Biochemist: The target is a DUF736 domain-containing protein from Martelella.

Target sequence: MKNMERLNYVQFDATRETFEGNIASLEFDEDIRGVKLDNNNEGSPAYRVYGKTPKDREVEIGAVWRRKNEQGQEYFQMSVHMPGRTVRANLGKYPGEIDDKLMSVIFWRD

Starting minibinder: SKITTEAEKKEALKALEKWKKELKKAKNFKELAKVYIEALDYFLERMESRSVLDYVRLSKRDLEKFDEETFPEAKDDALNFINDMTVFVLNLN

This is the structural model for those sequences.
């Protein structure tokens, strides 16, 4: 039973090789899974993002990218391909949680 | 978002840098919370995205869960908030 209490999050496993999570709005509600790519170049994705089809088959829907802010701190940016548009979000802290393997998915636009 | 011009974006980034320095210098939870609330309120007044507003609102609500005993955790939370908002502001168009 997956994440009955959480929306818009990713939970990394202990080695950060995979994550599981959810993205949700009034327009979509999708469980997602991420798989780390072996390429650590800044110009390549850090993770490939998979969702599920209506028949519960896994499909690639987007990616998570490594970026750096002006202070040199790394952050993750997620893009997910939806019908009619690409949805973009930042991964940030999960409010009220200290575990840095649990992160919020914060959409740039509604 | 009410941060729409390059001047407004620059002002927001300058404020974020100021708060980051003040948060790093805070010696106790009382000092930390004063700065963090100032930053939280700034974005509550200016953000229009539901997702970003929810993030800011929950961050402010969860500040009530910290105290002097959890000051180091509160400081980490505040600095992460500043970083997250800096990233968001840099991505505004």
């Amino acid at each position: 039973m997956k994440n009955m209490e959480r929306l818009n999050y990713v939970q990394f496993d202990a080695t950060r090789e995979t994550f599981e999570g959810n993205i949700a709005s009034l327009e979509f509600d999708e469980d997602i899974r991420g798989v780390k790519l072996d390429n650590n170049n800044e110009g390549s994705p850090a993770y490939r993002v998979y969702g599920k089809t209506p028949k519960d088959r896994e499909v690639e829907i987007g990616a998570v990218w490594r970026r750096k802010n002006e202070q040199g701190q790394e952050y993750f940016q997620m893009s997910v391909h939806m019908p009619g548009r690409t949805v973009r979000a930042n991964l940030g802290k999960y409010p009220g949680e200290i575990d840095d393997k649990l992160m919020s998915v914060i959409f740039w636009r509604d | 978002s009410k941060i729409t011009t390059e001047a407004e974006k620059k002002e927001a980034l300058k404020a974020l840098e100021k708060w980051k320095k003040e948060l790093k210098k805070a010696k106790n939870f009382k000092e930390l919370a004063k700065v963090y609330i100032e930053a939280l309120d700034y974005f509550l007044e200016r953000m229009e995205s539901r997702s970003v507003l929810d993030y800011v609102r929950l961050s402010k609500r969860d500040l009530e869960k910290f105290d002097e005993e959890t000051f180091p955790e509160a400081k980490d939370d505040a600095l992460n908030f500043i970083n997250d908002m800096t990233v968001f502001v840099l991505n505004l168009n």

Structural biologist: All the complexes are models, so every binding outcome is predicted rather than measured.

Biochemist: What do F81R and F88K do? These binder rings in helix 4 touch the target's Lys93 and Trp108, respectively.

Structural biologist: Predicted affinity falls sharply, and no reliable binding arrangement emerges. Charges may be poor substitutes for rings at the interface, though neither swap can be blamed alone.

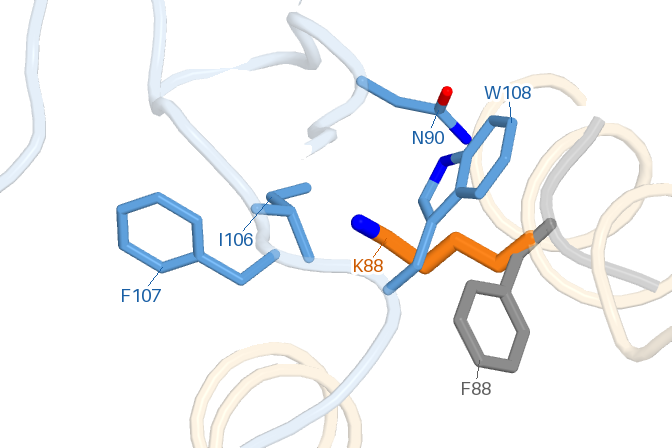
F88K overlaid on the earlier pose near target Ile106 and Trp108, with the old side chain gray, the new one orange and target residues blue. These views use one predicted model apiece and draw its polar contacts as dashes; a bond that most other predictions lack is treated as absent in the text.

Biochemist: And L90E? The binder's Leu90, in helix 4, rests against target Asn69 and Glu70.

Structural biologist: Predicted affinity rises, making this the best design so far. Glu90 hydrogen-bonds to target Asn69, which may outweigh the like charge of nearby Glu70.

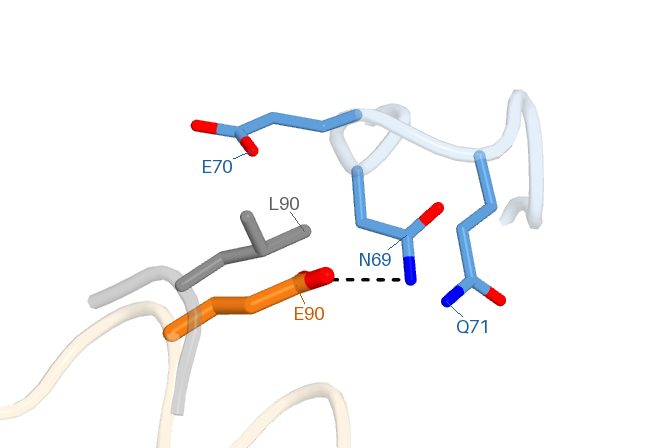
L90E beside target Asn69, Glu70 and Gln71.

Biochemist: What about T86N with E90H? Binder Thr86 only grazes target Asn69 and Gln71, while Glu90 makes that hydrogen bond.

Structural biologist: The variant ranks far lower. Asn86 stays peripheral, and His90 touches target Glu70 but loses Asn69, a plausible part of the cost.

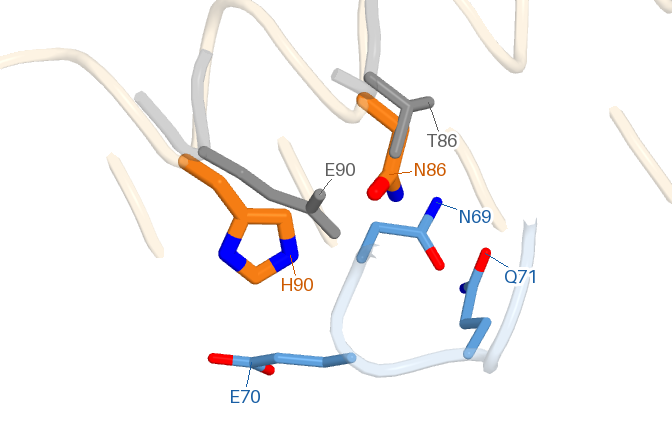
E90H and T86N near target Asn69, Glu70 and Gln71.

Biochemist: How do S59M and N91F fare? Binder Ser59 brushes target Pro95; Asn91 hydrogen-bonds to target Tyr75 and touches Trp108.

Structural biologist: They are predicted to weaken binding greatly. The binder's placement becomes uncertain, perhaps because these small polar sites cannot accommodate larger hydrophobic groups.

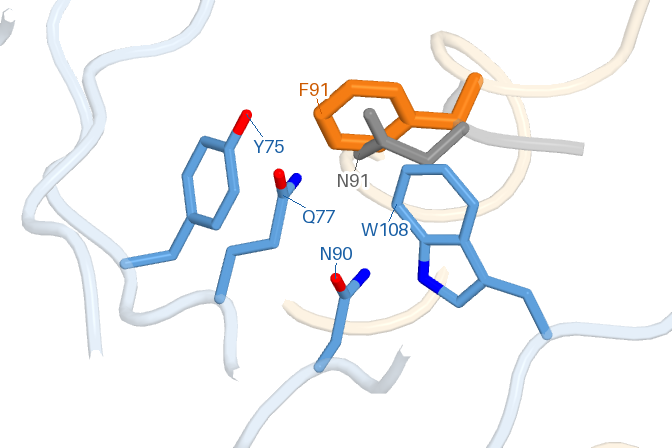
N91F among target Tyr75, Gln77 and Trp108.

Biochemist: Take Y55S with D84E. Binder Tyr55, in helix 3, lies against target Pro95, Ser104 and Ile106; Asp84 touches target Gly92 and hydrogen-bonds to the Lys93 backbone.

Structural biologist: Predicted affinity is much lower, with no dependable pose. Serine probably leaves a gap, and glutamate may be too long for the backbone bond.

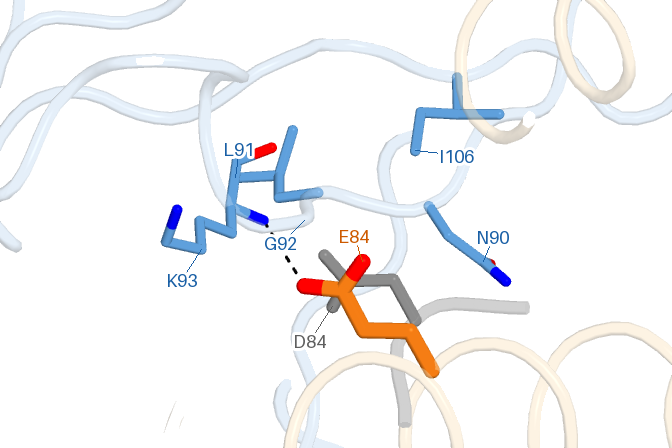
D84E near target Gly92 and Lys93.

Biochemist: What about E90R alone? Binder Glu90 bonds to target Asn69 and sits near the negative Glu70.

Structural biologist: It ranks far lower. Arg90 forms a salt bridge with target Glu70 but gives up Asn69, suggesting that fit against Asn69 matters more than pairing charges.

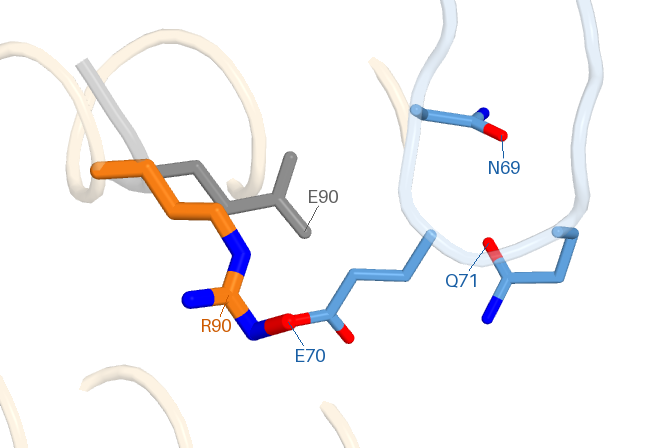
E90R with target Asn69, Glu70 and Gln71.

Biochemist: And N83D with V87N? In helix 4, Asn83 contacts target Gln73, and Val87 meets target Tyr75 and Asn90.

Structural biologist: The pair is predicted to strengthen binding, and both join Glu90 in the best design so far. Asp83 hardly reaches Gln73. Asn87 keeps the Tyr75 contact and hydrogen-bonds to target Asn69 and, through its own backbone, target Asn90. An amide seems suited to these polar strands, though the swaps are not tested separately.

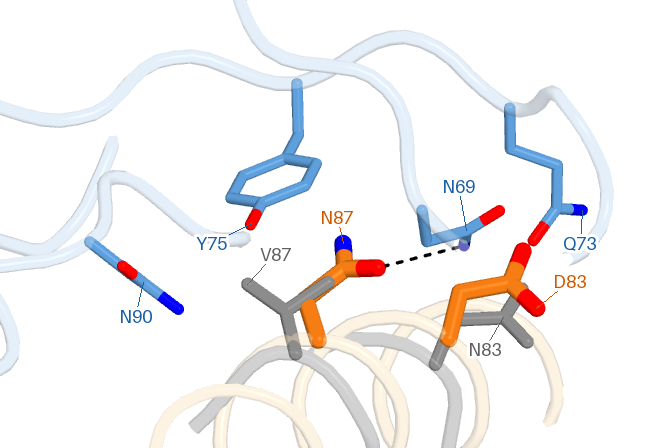
V87N and N83D among target Asn69, Gln73, Tyr75 and Asn90.

Biochemist: What happens with S51H and D84S? Binder Ser51 and Asp84 hydrogen-bond to the target backbone at Phe107 and Lys93, respectively.

Structural biologist: Predicted affinity falls steeply. His51 still touches Phe107 and Ser84 only skims Gly92 and Lys93. Both bonds disappear, which likely explains the drop.

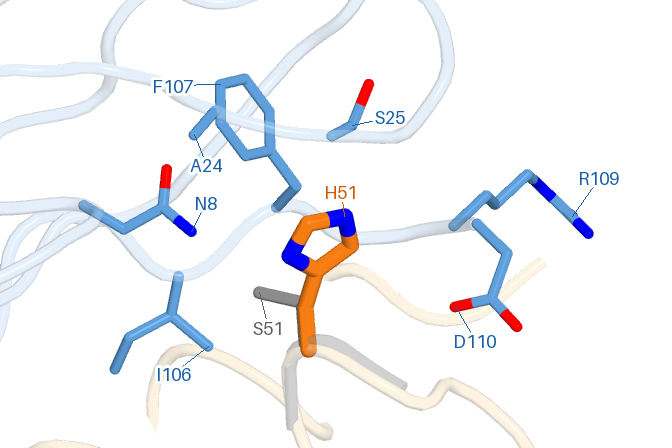
S51H near target Ile106, Phe107 and Arg109.

Biochemist: Consider R50K with F81Q. Binder Arg50 bonds through its backbone to target Asp110, and Phe81 leans on target Lys93.

Structural biologist: That variant ranks much lower. Lys50 keeps the bond, while Gln81 bonds to the Lys93 backbone and touches target Pro95. This may be poor compensation for losing a ring against the lysine's hydrocarbon stem.

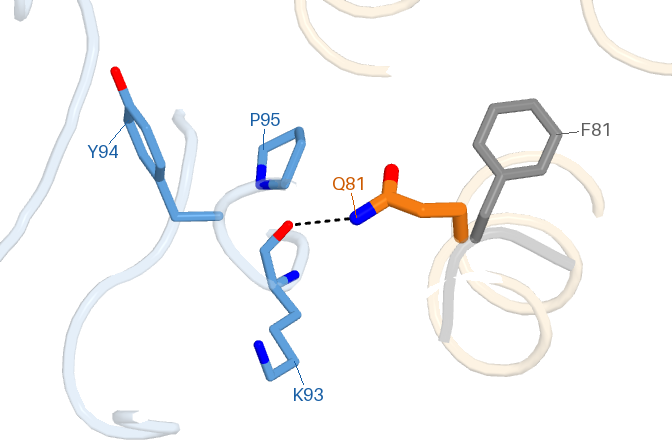
F81Q beside target Lys93, Tyr94 and Pro95.

Biochemist: How about L58M and D77W? Binder Leu58 touches target Pro95, and Asp77 forms a salt bridge with target Lys93.

Structural biologist: Predicted affinity is lower. Met58 adds target Tyr94, and Trp77 spreads over target Lys93, Gly96, Glu97 and Ile98. The lost salt bridge may be worth more than the added surface.

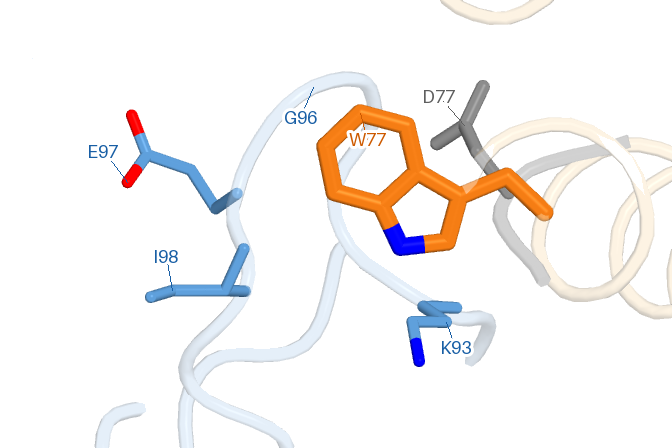
D77W with target Lys93, Gly96, Glu97 and Ile98.

Biochemist: And F88I with E90Q? Binder Phe88 contacts target Ile106 and Trp108. Glu90 now touches target Asn69 and Glu70, bonding to the latter's backbone.

Structural biologist: Predicted affinity is about unchanged, so the best design so far stands. Ile88 retains only Ile106, while Gln90 preserves the glutamate's contacts. Length and hydrogen bonding may matter more than charge at binder position 90.

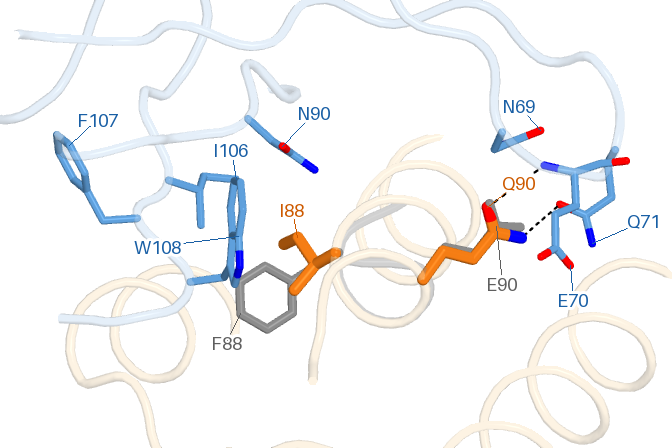
E90Q and F88I near target Asn69, Glu70, Ile106 and Trp108.

Biochemist: What of S51M with Y55L? Binder Ser51 bonds to the target's Phe107 backbone, and Tyr55 covers target Lys93, Pro95 and Ile106.

Structural biologist: Predicted affinity falls a long way, and the complex is too uncertain to read contacts from. Methionine cannot replace the hydroxyl's bond, and leucine probably covers less than tyrosine.

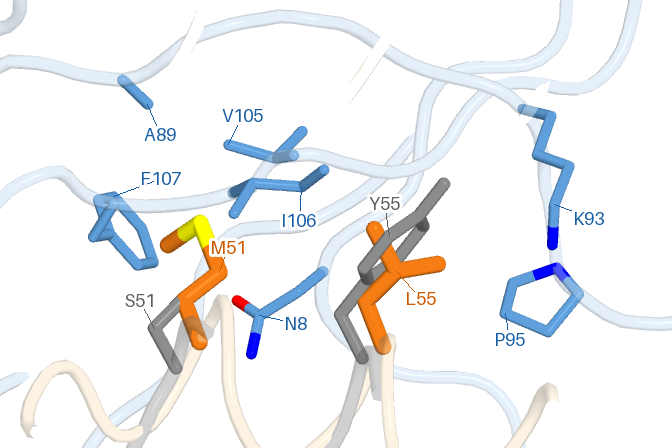
S51M and Y55L overlaid on the earlier pose near target Lys93, Pro95, Ile106 and Phe107.

Biochemist: What do F81I and E90D give? Binder Phe81 meets target Lys93, and Glu90 reaches the target's Glu70 backbone.

Structural biologist: The variant ranks far lower. Ile81 touches target Lys93 and Pro95. Asp90 still meets target Asn69 but loses the backbone bond while remaining near Glu70's charge. Either the shorter acid or the missing ring could be responsible.

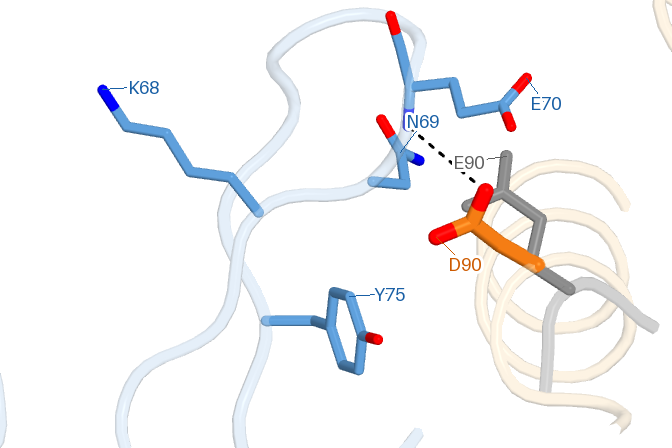
E90D beside target Asn69 and Glu70.

Biochemist: And R50L with F81L, where the binder contacts target Asp110 and Lys93, respectively?

Structural biologist: They are predicted to weaken binding. Leu50 keeps its backbone bond and adds target Leu26, but Leu81 has no consistent partner. Binder Tyr55 and Ser59 also release Lys93, so a looser hold on that lysine is a likely cause.

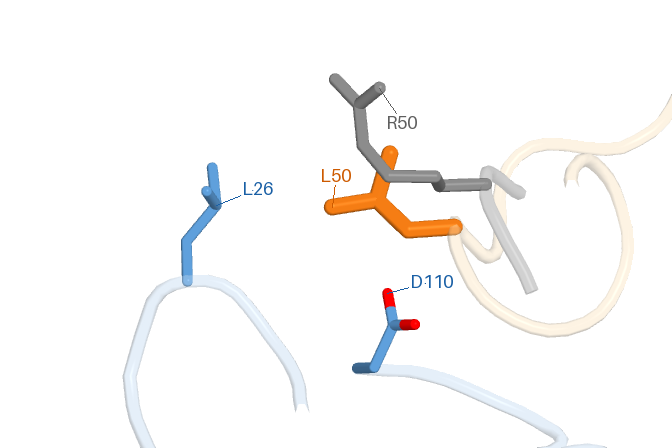
R50L near target Leu26 and Asp110.

Biochemist: How does Y55R with E90R compare? Binder Tyr55 lies across target Lys93, Pro95 and Ile106, and Glu90 against target Asn69 and Glu70.

Structural biologist: Predicted affinity is far lower, and the binder finds no convincing placement. Arg90 is already costly alone, so the share due to Arg55, which might repel Lys93, is unclear.

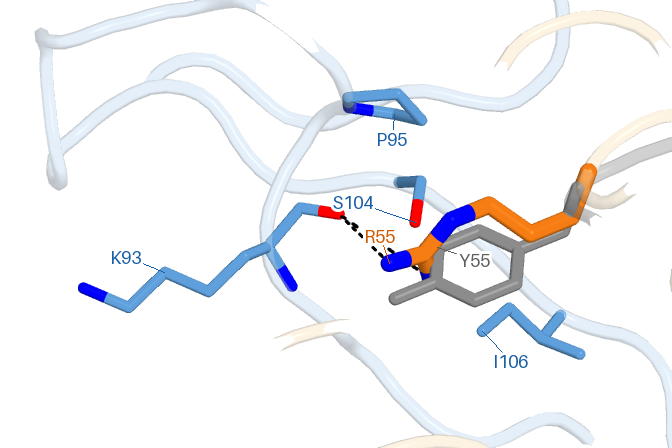
Y55R among target Lys93, Pro95, Ser104 and Ile106.

Biochemist: What about D76K with F88I? Binder Asp76, in helix 4, has no persistent target contact; Phe88 touches target Ile106 and Trp108.

Structural biologist: Predicted affinity is higher, and both swaps carry forward. Lys76 also lacks a partner, and Ile88 keeps Ile106. Binder Ser49 and Val52 now reach Trp108, and Ser49 bonds to the target's Phe107 backbone. Those gains also appear when F88I accompanies E90Q, without benefit, so the contacts don't fully explain the rise.

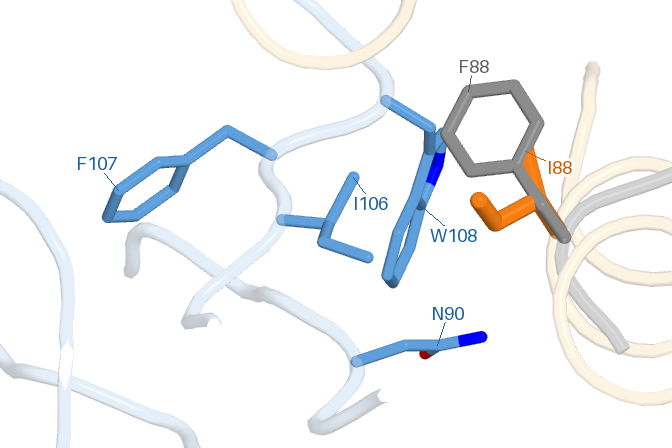
F88I beside target Ile106, Phe107 and Trp108.

Biochemist: And F81W alone, changing the binder ring that rests on target Lys93?

Structural biologist: Predicted affinity falls sharply. Trp81 makes no lasting target contact, and binder Tyr55 and Ser59 lose Lys93. The larger ring probably fits poorly and disturbs its neighbors.

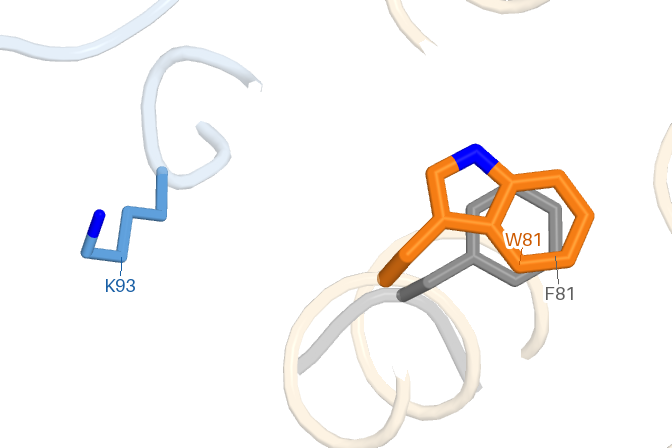
F81W with target Lys93.

Biochemist: Which design ranks highest overall?

Structural biologist: The one carrying D76K, N83D, V87N, F88I and L90E. Its predicted affinity is far higher than the start's, and its interface is modeled with confidence.

Its sequence: SKITTEAEKKEALKALEKWKKELKKAKNFKELAKVYIEALDYFLERMESRSVLDYVRLSKRDLEKFDEETFPEAKKDALNFIDDMTNIVENLN

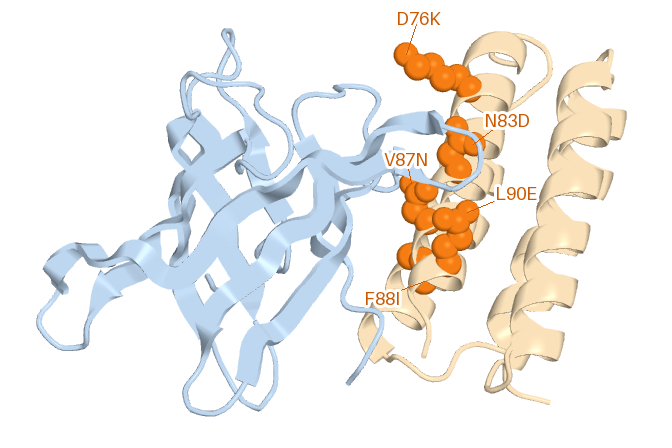
The whole final complex, with the target pale blue, the binder pale orange and side chains that differ from the start as orange spheres.

Biochemist: So what does this target want from a binder?

Structural biologist: The predictions favor two helices surrounding the target's Lys93. From the binder, Tyr55 and Phe81 supply rings, Asp77 a salt bridge, Ser59 a hydrogen bond, and Asp84 a short acid that reaches the lysine's backbone. Every variant replacing Phe81 ranks lower, although only tryptophan is tested alone.

Along target Ile106 to Trp108, they favor a small hydrogen-bonding side chain at binder position 51 and hydrophobic ones at 52 and 88. Near target Asn69, Glu70 and Tyr75, they favor polar binder residues: asparagine at 87 and 91, and glutamate, or perhaps glutamine, at 90.

The clearest things to avoid in the binder are arginine at 90 and tryptophan at 81. Paired swaps also argue, less directly, against removing Tyr55 or trading small polar side chains for bulky hydrophobic ones. Extra contacts, even a new salt bridge, need not raise predicted affinity when they displace well-fitted ones.